Scientist: The target is a putative pterin-4-alpha-carbinolamine dehydratase from Chloroflexota: MNETDLLNRHPVELPAGTPTLTPDAVEKMLPLVPGWDLADEGKGLHRRQRFADFVSAIAFVNRVAELAEVEQHHPDIHVTGYRWLDLDLSTHSIGGLSDNDFIMAAKINRLFDEAA

The starting antibody Fv, numbered sequentially along each chain, is: VH: QVQLVQSGAEVKKPGSSVKVSCKASGGSFNLGGVVISWVRQAPGQGLEWMGGIFPLLGYANYAQKFQGRVTITADESTSTAYMELSSLRSEDTAVYYCARQKRRLSADVWGQGTTVTVSS VL: DIQMTQSPSSVSTSVGDRVTITCRASQDIYNGLAWYQQKPGKAPKLLIYDASTRFSGVPSRFSGSGSGTDFTLTISTLQPEDFATYYCQQSNLFLTTFGGGTKVDIK

The predicted pose of the binder on its target:
């Protein structure tokens, strides 16, 4: 599996009781999404980014929102210190990580790349 | 209220190329926040997905059948997507639709279609 | 590419009849399936997305079901305006595909 495979995929709705990703699956997928770290005792993915100012941070948040609406999988979004963005991904319906979180992380990474 | 308006009908000779435009207008919709795909339909035939672009991600992909002959681009400043099909043959005679794919890639808005006729 | 096998290819039927159309995916597509209606000379219209969710303005006589590889569109009580061609589409991958279509004609 590579980044292009994640970009071709689309988040799917997962019912409660669906197993979370195994630690082995997470270990294999994490290198595909550089800049993201495990968080919440392995139940989430986290990325933190500094922006030049508040306006640029909010502009990026709006691009993330556009993506999340298309994909129907939404990160938690926190802007603190006026220019620090924290993004948290998890699959709440199953209480941990799924492929959906990695799909979104890869696509959000493309937003960072396109903004540069 | 959101509309996709396509360029007009084209008559082409075999071996040439055609470039069809698809302009988004109306509402709060913009081209960058959606996937735009191109679907063709030959006379009396079904729908055939050709390829698509997600401008927000700088990502495009194409059906294997059209790989190497089709190029899909988008200009966010004009809210216009383009599909160019090269090395035209008579079997490329079809109606070409653009469609907005949103909500898990379902196509909720379609252009009116552009008839391309390839004849010698 | 994921292949979508749609059946039947056509059906002759009457107003008031129940119509069932099936679609089978070559691999698991979860609930990533959409249904479209197309009338001659017109662009397709979205009916159902996510296998079972009706699009805005679609009458309740249209329903979708299924997950995984096997999916069904049902028209519970066919109306005169429902004579059309129907298509499924796997919407699970960006590299998407349509079924071959089902023409619903008046008997």

How does it sit?

Colleague: All structures and outcomes here are computed, with no binder made or assayed. In CDR-H2, heavy Phe54, Leu56 and Leu57 cover a helical patch including target Leu67, Val70 and Leu111. CDR-H3 reaches target His10, Val12 and Val70, while the light chain lies along target Asn8 to Val12.

Scientist: What about swapping heavy phenylalanine 54 to tyrosine, leucine 57 to valine and arginine 104 to isoleucine, with light asparagine 92 to glutamine?

Colleague: The calculation strongly disfavors it. No reliable pose emerges, so the cause is unclear, though shortening heavy Leu57 may loosen its fit against target Leu67 and Leu111.

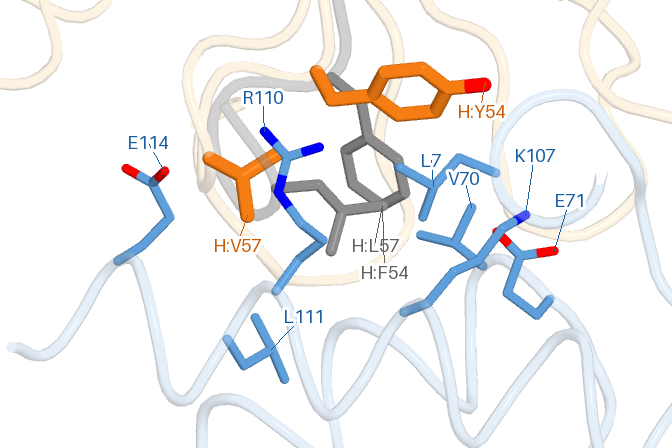
Heavy leucine 57 to valine and phenylalanine 54 to tyrosine, overlaid on the earlier pose near target Val70 and Leu111, with old side chains gray, new ones orange and target residues blue. Throughout, dashed lines are the polar contacts of just the one model drawn; the description keeps to bonds found in a majority of the models.

Scientist: And heavy lysine 102 to tryptophan and arginine 104 to methionine, with light leucine 93 to serine?

Colleague: That mutant is expected to be a much weaker binder. Heavy Arg104 originally meets target Val12 and Val70, and light Leu93 meets Asn8 and Arg9, but their replacements cannot be placed confidently. The start remains the working design.

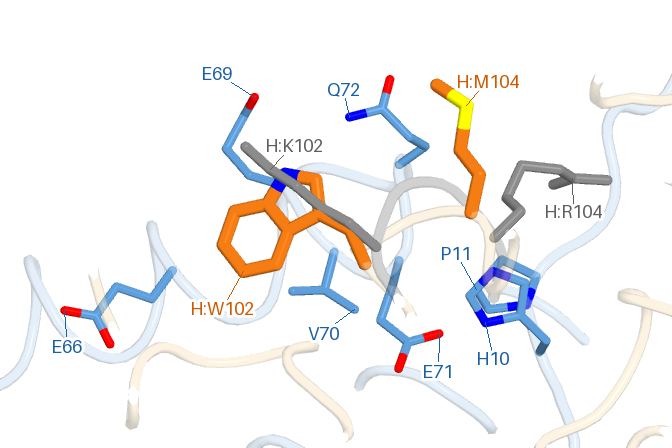
Heavy arginine 104 to methionine and lysine 102 to tryptophan, overlaid on the earlier pose near target His10 and Val70.

Scientist: What of light glycine 32 to lysine, asparagine 92 to phenylalanine and leucine 93 to threonine?

Colleague: They are predicted to strengthen binding greatly, and enter the working design. Light Lys32 in CDR-L1 and Phe92 in CDR-L3 both press against target Val12, which their predecessors hardly reach. Covering that nonpolar side chain plausibly outweighs Thr93's looser contact.

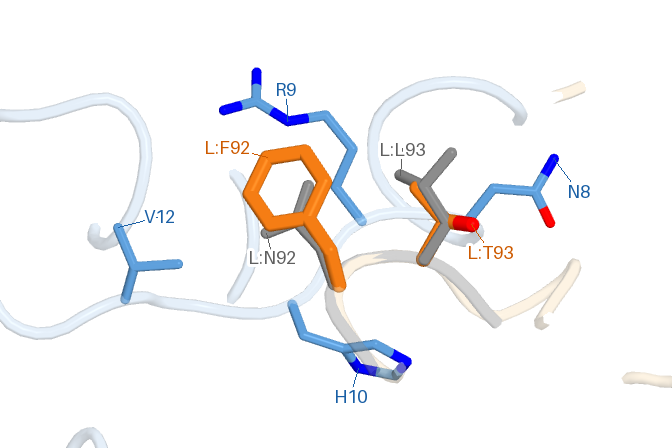
Light asparagine 92 to phenylalanine and leucine 93 to threonine beside target Asn8, His10 and Val12.

Scientist: How about heavy leucine 56 to phenylalanine and leucine 105 to aspartate, with light phenylalanine 94 to leucine?

Colleague: Binding is predicted to weaken sharply. The pose moves, heavy position 56 loses target Leu67 and Leu111, and heavy Asp105 lets go of His10 and Val70. Bulk and charge may suit these sites less than leucine does.

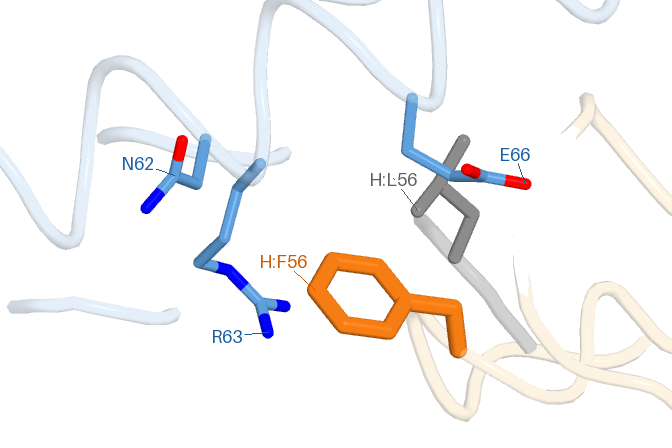
Heavy leucine 56 to phenylalanine near target Arg63 and Glu66, with the old binder overlaid on the new pose.

Scientist: Take heavy glycine 58 to arginine, lysine 102 to tyrosine and arginine 104 to alanine, with light threonine 53 to serine.

Colleague: The calculation favors this mutant, making it the working design. Heavy Arg58 reaches target Glu114, despite positive Arg63 and Arg110 nearby. Heavy Tyr102 rests on target Glu69 and Val70, where lysine only grazes Val70. Heavy Ala104 gives up a salt bridge to target Glu13 but bonds backbone to backbone with Val70. Light position 53 stays clear. The added packing may explain the gain.

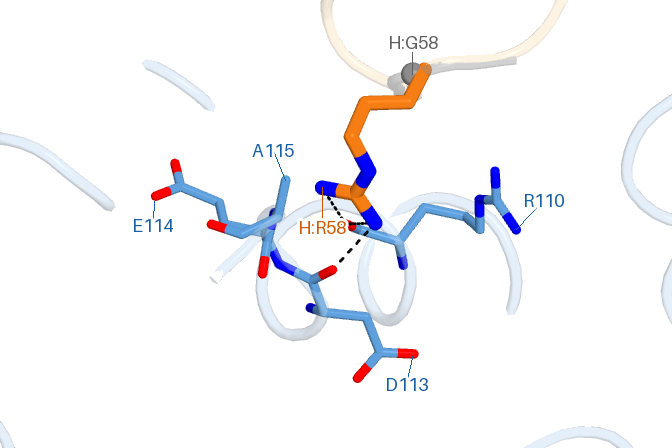
Heavy glycine 58 to arginine beside target Arg110 and Glu114.

Scientist: And heavy tyrosine 59 to leucine and asparagine 61 to serine, with light phenylalanine 94 to serine?

Colleague: This is expected to be a stronger binder, and becomes the working design. Both heavy positions surrender hydrogen bonds to target Asn8, but light Ser94 adds one, perhaps a better match for that polar residue. Heavy Leu59 keeps target Leu7 and gains Arg110, while light Asn31 now hydrogen-bonds to target Glu13.

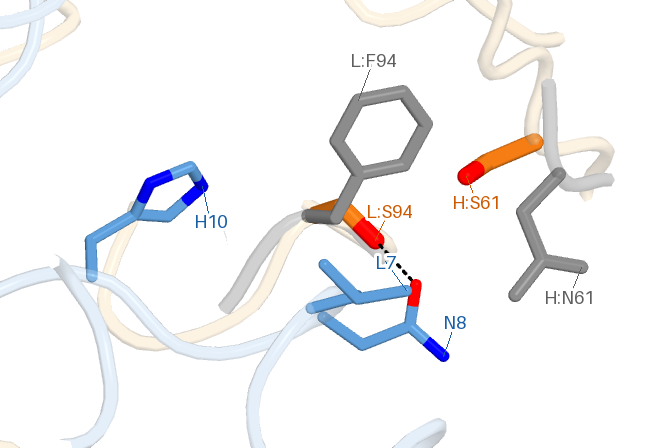
Light phenylalanine 94 to serine and heavy asparagine 61 to serine near target Asn8.

Scientist: What happens with heavy leucine 105 to serine, plus light asparagine 31 to lysine and threonine 93 to aspartate?

Colleague: They are predicted to weaken binding. Heavy Ser105, small and polar, abandons target His10, Val70 and Glu71. Light Lys31 loses asparagine's bonds to target Glu13 despite its complementary charge, and Asp93 stays peripheral.

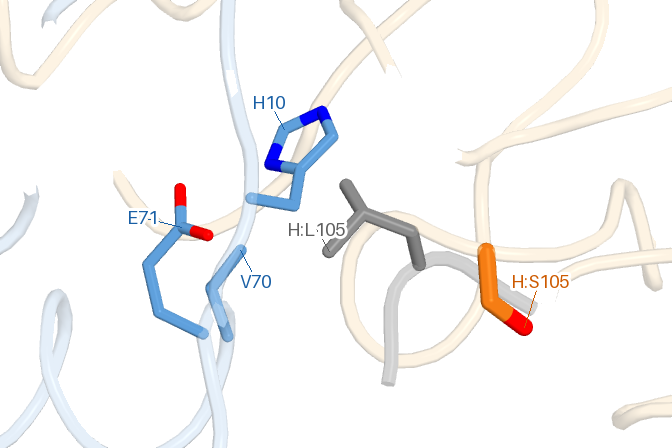
Heavy leucine 105 to serine beside target His10, Val70 and Glu71.

Scientist: Suppose light asparagine 31 to lysine comes with heavy asparagine 30 to serine and arginine 103 to glycine?

Colleague: The calculation disfavors that combination. Three acidic target residues lose partners, any of which could matter: Glu13 from light Asn31, Glu66 from heavy Asn30 in CDR-H1, and Glu69 its salt bridge from heavy Arg103.

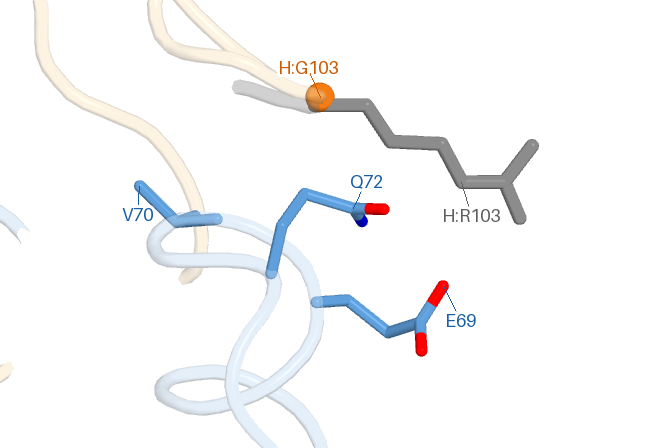
Heavy arginine 103 to glycine near target Glu69 and Gln72.

Scientist: What about heavy leucine 57 to arginine, arginine 58 to lysine and tyrosine 102 to proline?

Colleague: A far weaker binder is expected. With no dependable pose, I can only infer that heavy Arg57 puts positive charge beside target Lys107 and Arg110, where leucine packs. Proline might also distort CDR-H3.

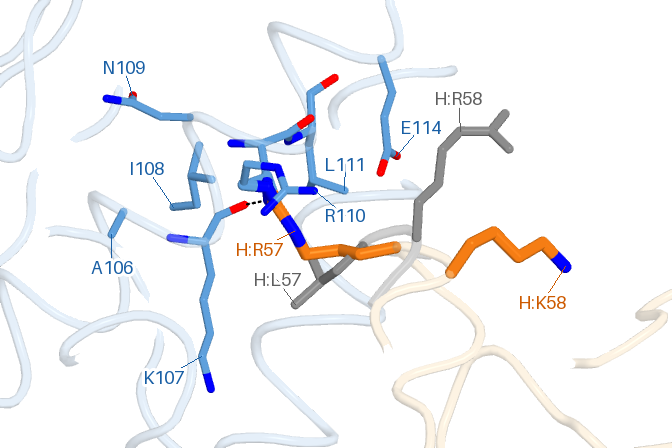
Heavy leucine 57 to arginine and arginine 58 to lysine near target Lys107, Arg110 and Glu114.

Scientist: And heavy glycine 33 to serine, with light serine 91 to aspartate and serine 94 to arginine?

Colleague: This mutant is disfavored by the calculation, though the contacts hardly say why. Light Arg94 keeps the bonds to target Asn8, and Asp91 still just brushes His10. Heavy Ser33 settles against target Glu66, while heavy Asn30 loses its bond there.

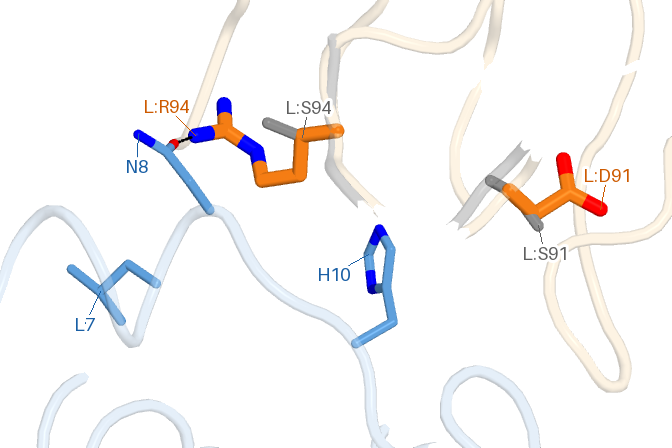
Light serine 94 to arginine and serine 91 to aspartate near target Asn8 and His10.

Scientist: How do heavy leucine 105 to phenylalanine, light serine 91 to histidine and light phenylalanine 92 to leucine fare?

Colleague: Predicted binding weakens. Heavy Phe105 retains leucine's partners and light His91 adds little, but light Leu92 no longer covers target Arg9 and Val12, suggesting the ring's breadth helps. Heavy Phe54 also slips off target Val70.

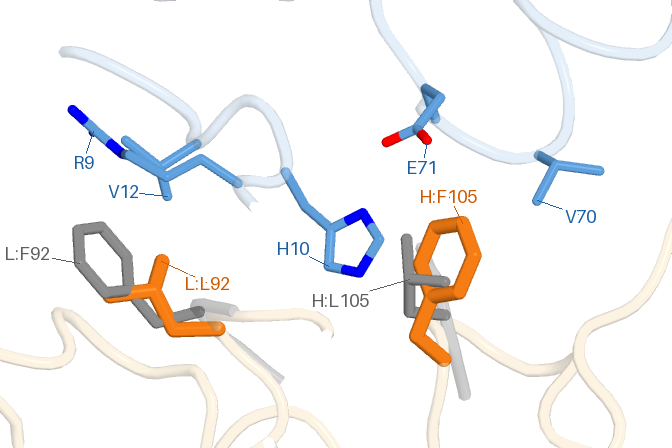
Heavy leucine 105 to phenylalanine and light phenylalanine 92 to leucine near target Arg9, Val12 and Val70.

Scientist: Consider heavy tyrosine 102 to phenylalanine and leucine 105 to valine, with light phenylalanine 92 to tyrosine and serine 94 to glycine.

Colleague: The calculation heavily disfavors them. Heavy Phe102 leaves target Glu69 and Val70, and the shorter Val105 retains only His10. Light Tyr92 keeps just target Val12, and Gly94 has no side chain for Asn8. These modest changes seem to add up.

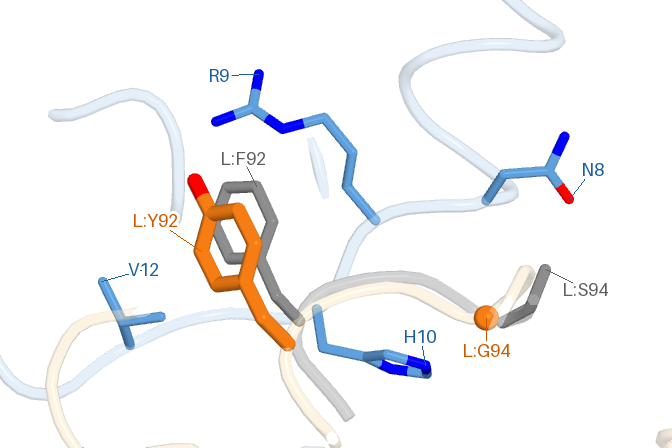
Light phenylalanine 92 to tyrosine and serine 94 to glycine beside target Asn8 to Val12.

Scientist: What about heavy leucine 57 to glutamate and arginine 58 to glutamate, with light asparagine 31 to valine?

Colleague: They are predicted to weaken binding greatly. No convincing pose appears. Possibly heavy Glu57 suits target Leu67 and Leu111 poorly, Glu58 repels Arg58's salt-bridge partner Glu114, and light Val31 misses asparagine's bonds to Glu13.

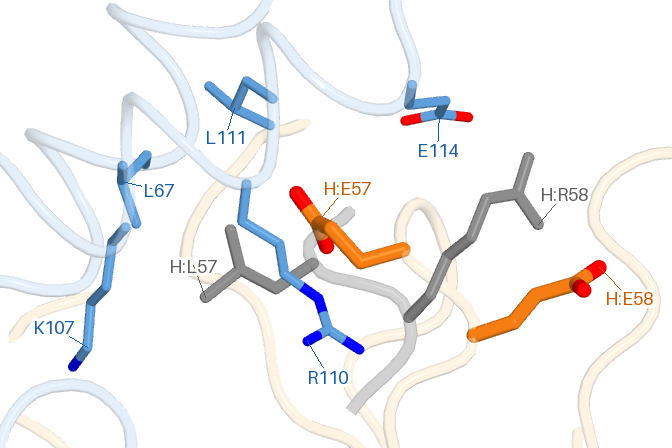
Heavy leucine 57 to glutamate and arginine 58 to glutamate, overlaid on the earlier pose near target Leu67, Leu111 and Glu114.

Scientist: And heavy arginine 58 to aspartate and alanine 104 to asparagine, with light asparagine 31 to lysine and phenylalanine 92 to aspartate?

Colleague: It is expected to be a far weaker binder. Heavy Asp58 faces target Glu114 with like charge instead of a salt bridge, probably a penalty. Light Asp92 scarcely reaches target Val12, and Lys31 again misses Glu13. Heavy Asn104 preserves the backbone bond to target Val70.

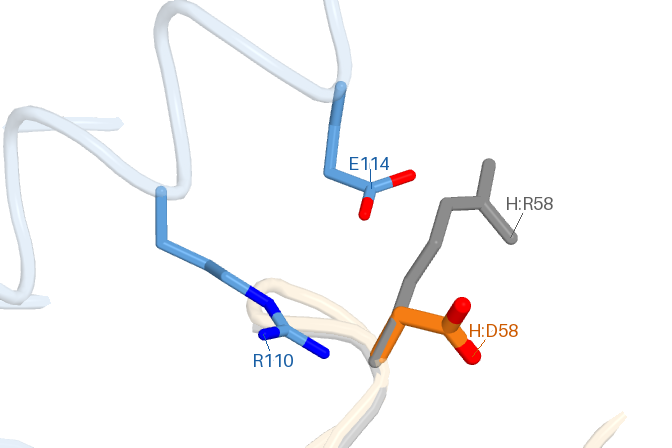
Heavy arginine 58 to aspartate beside target Arg110 and Glu114.

Scientist: Which design comes out best?

Colleague: The working design combining the three favored mutants, predicted to bind far more strongly than the start, with a confidently modelled interface: VH: QVQLVQSGAEVKKPGSSVKVSCKASGGSFNLGGVVISWVRQAPGQGLEWMGGIFPLLRLASYAQKFQGRVTITADESTSTAYMELSSLRSEDTAVYYCARQYRALSADVWGQGTTVTVSS VL: DIQMTQSPSSVSTSVGDRVTITCRASQDIYNKLAWYQQKPGKAPKLLIYDASSRFSGVPSRFSGSGSGTDFTLTISTLQPEDFATYYCQQSFTSLTTFGGGTKVDIK

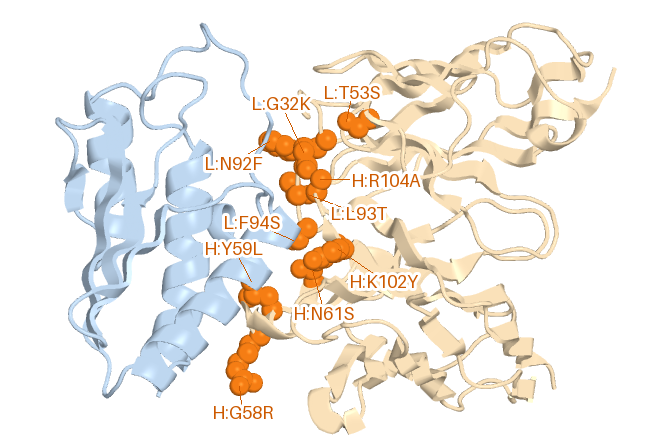
The final complex, target pale blue and binder pale orange, with side chains that differ from the start as orange spheres.

Scientist: So what does this target want?

Colleague: The swaps come in groups, so individual roles are inferred. The predictions favor nonpolar heavy Phe54, Leu56 and Leu57 over the patch around target Leu67, heavy Leu59 on Leu7, and heavy Tyr102 and Leu105 around Val70, with small Ala104 between. Light Phe92 and Lys32 cover target Val12.

Around that packing, they favor heavy Arg58 and Arg103 opposite target Glu114 and Glu69, and neutral hydrogen-bonding groups elsewhere: heavy Asn30 for Glu66, light Asn31 for Glu13 and light Ser94 for Asn8. They argue against replacing heavy Leu57 or Leu105, putting an acid at heavy 58, trading light Asn31 for lysine, or losing the ring at light 92.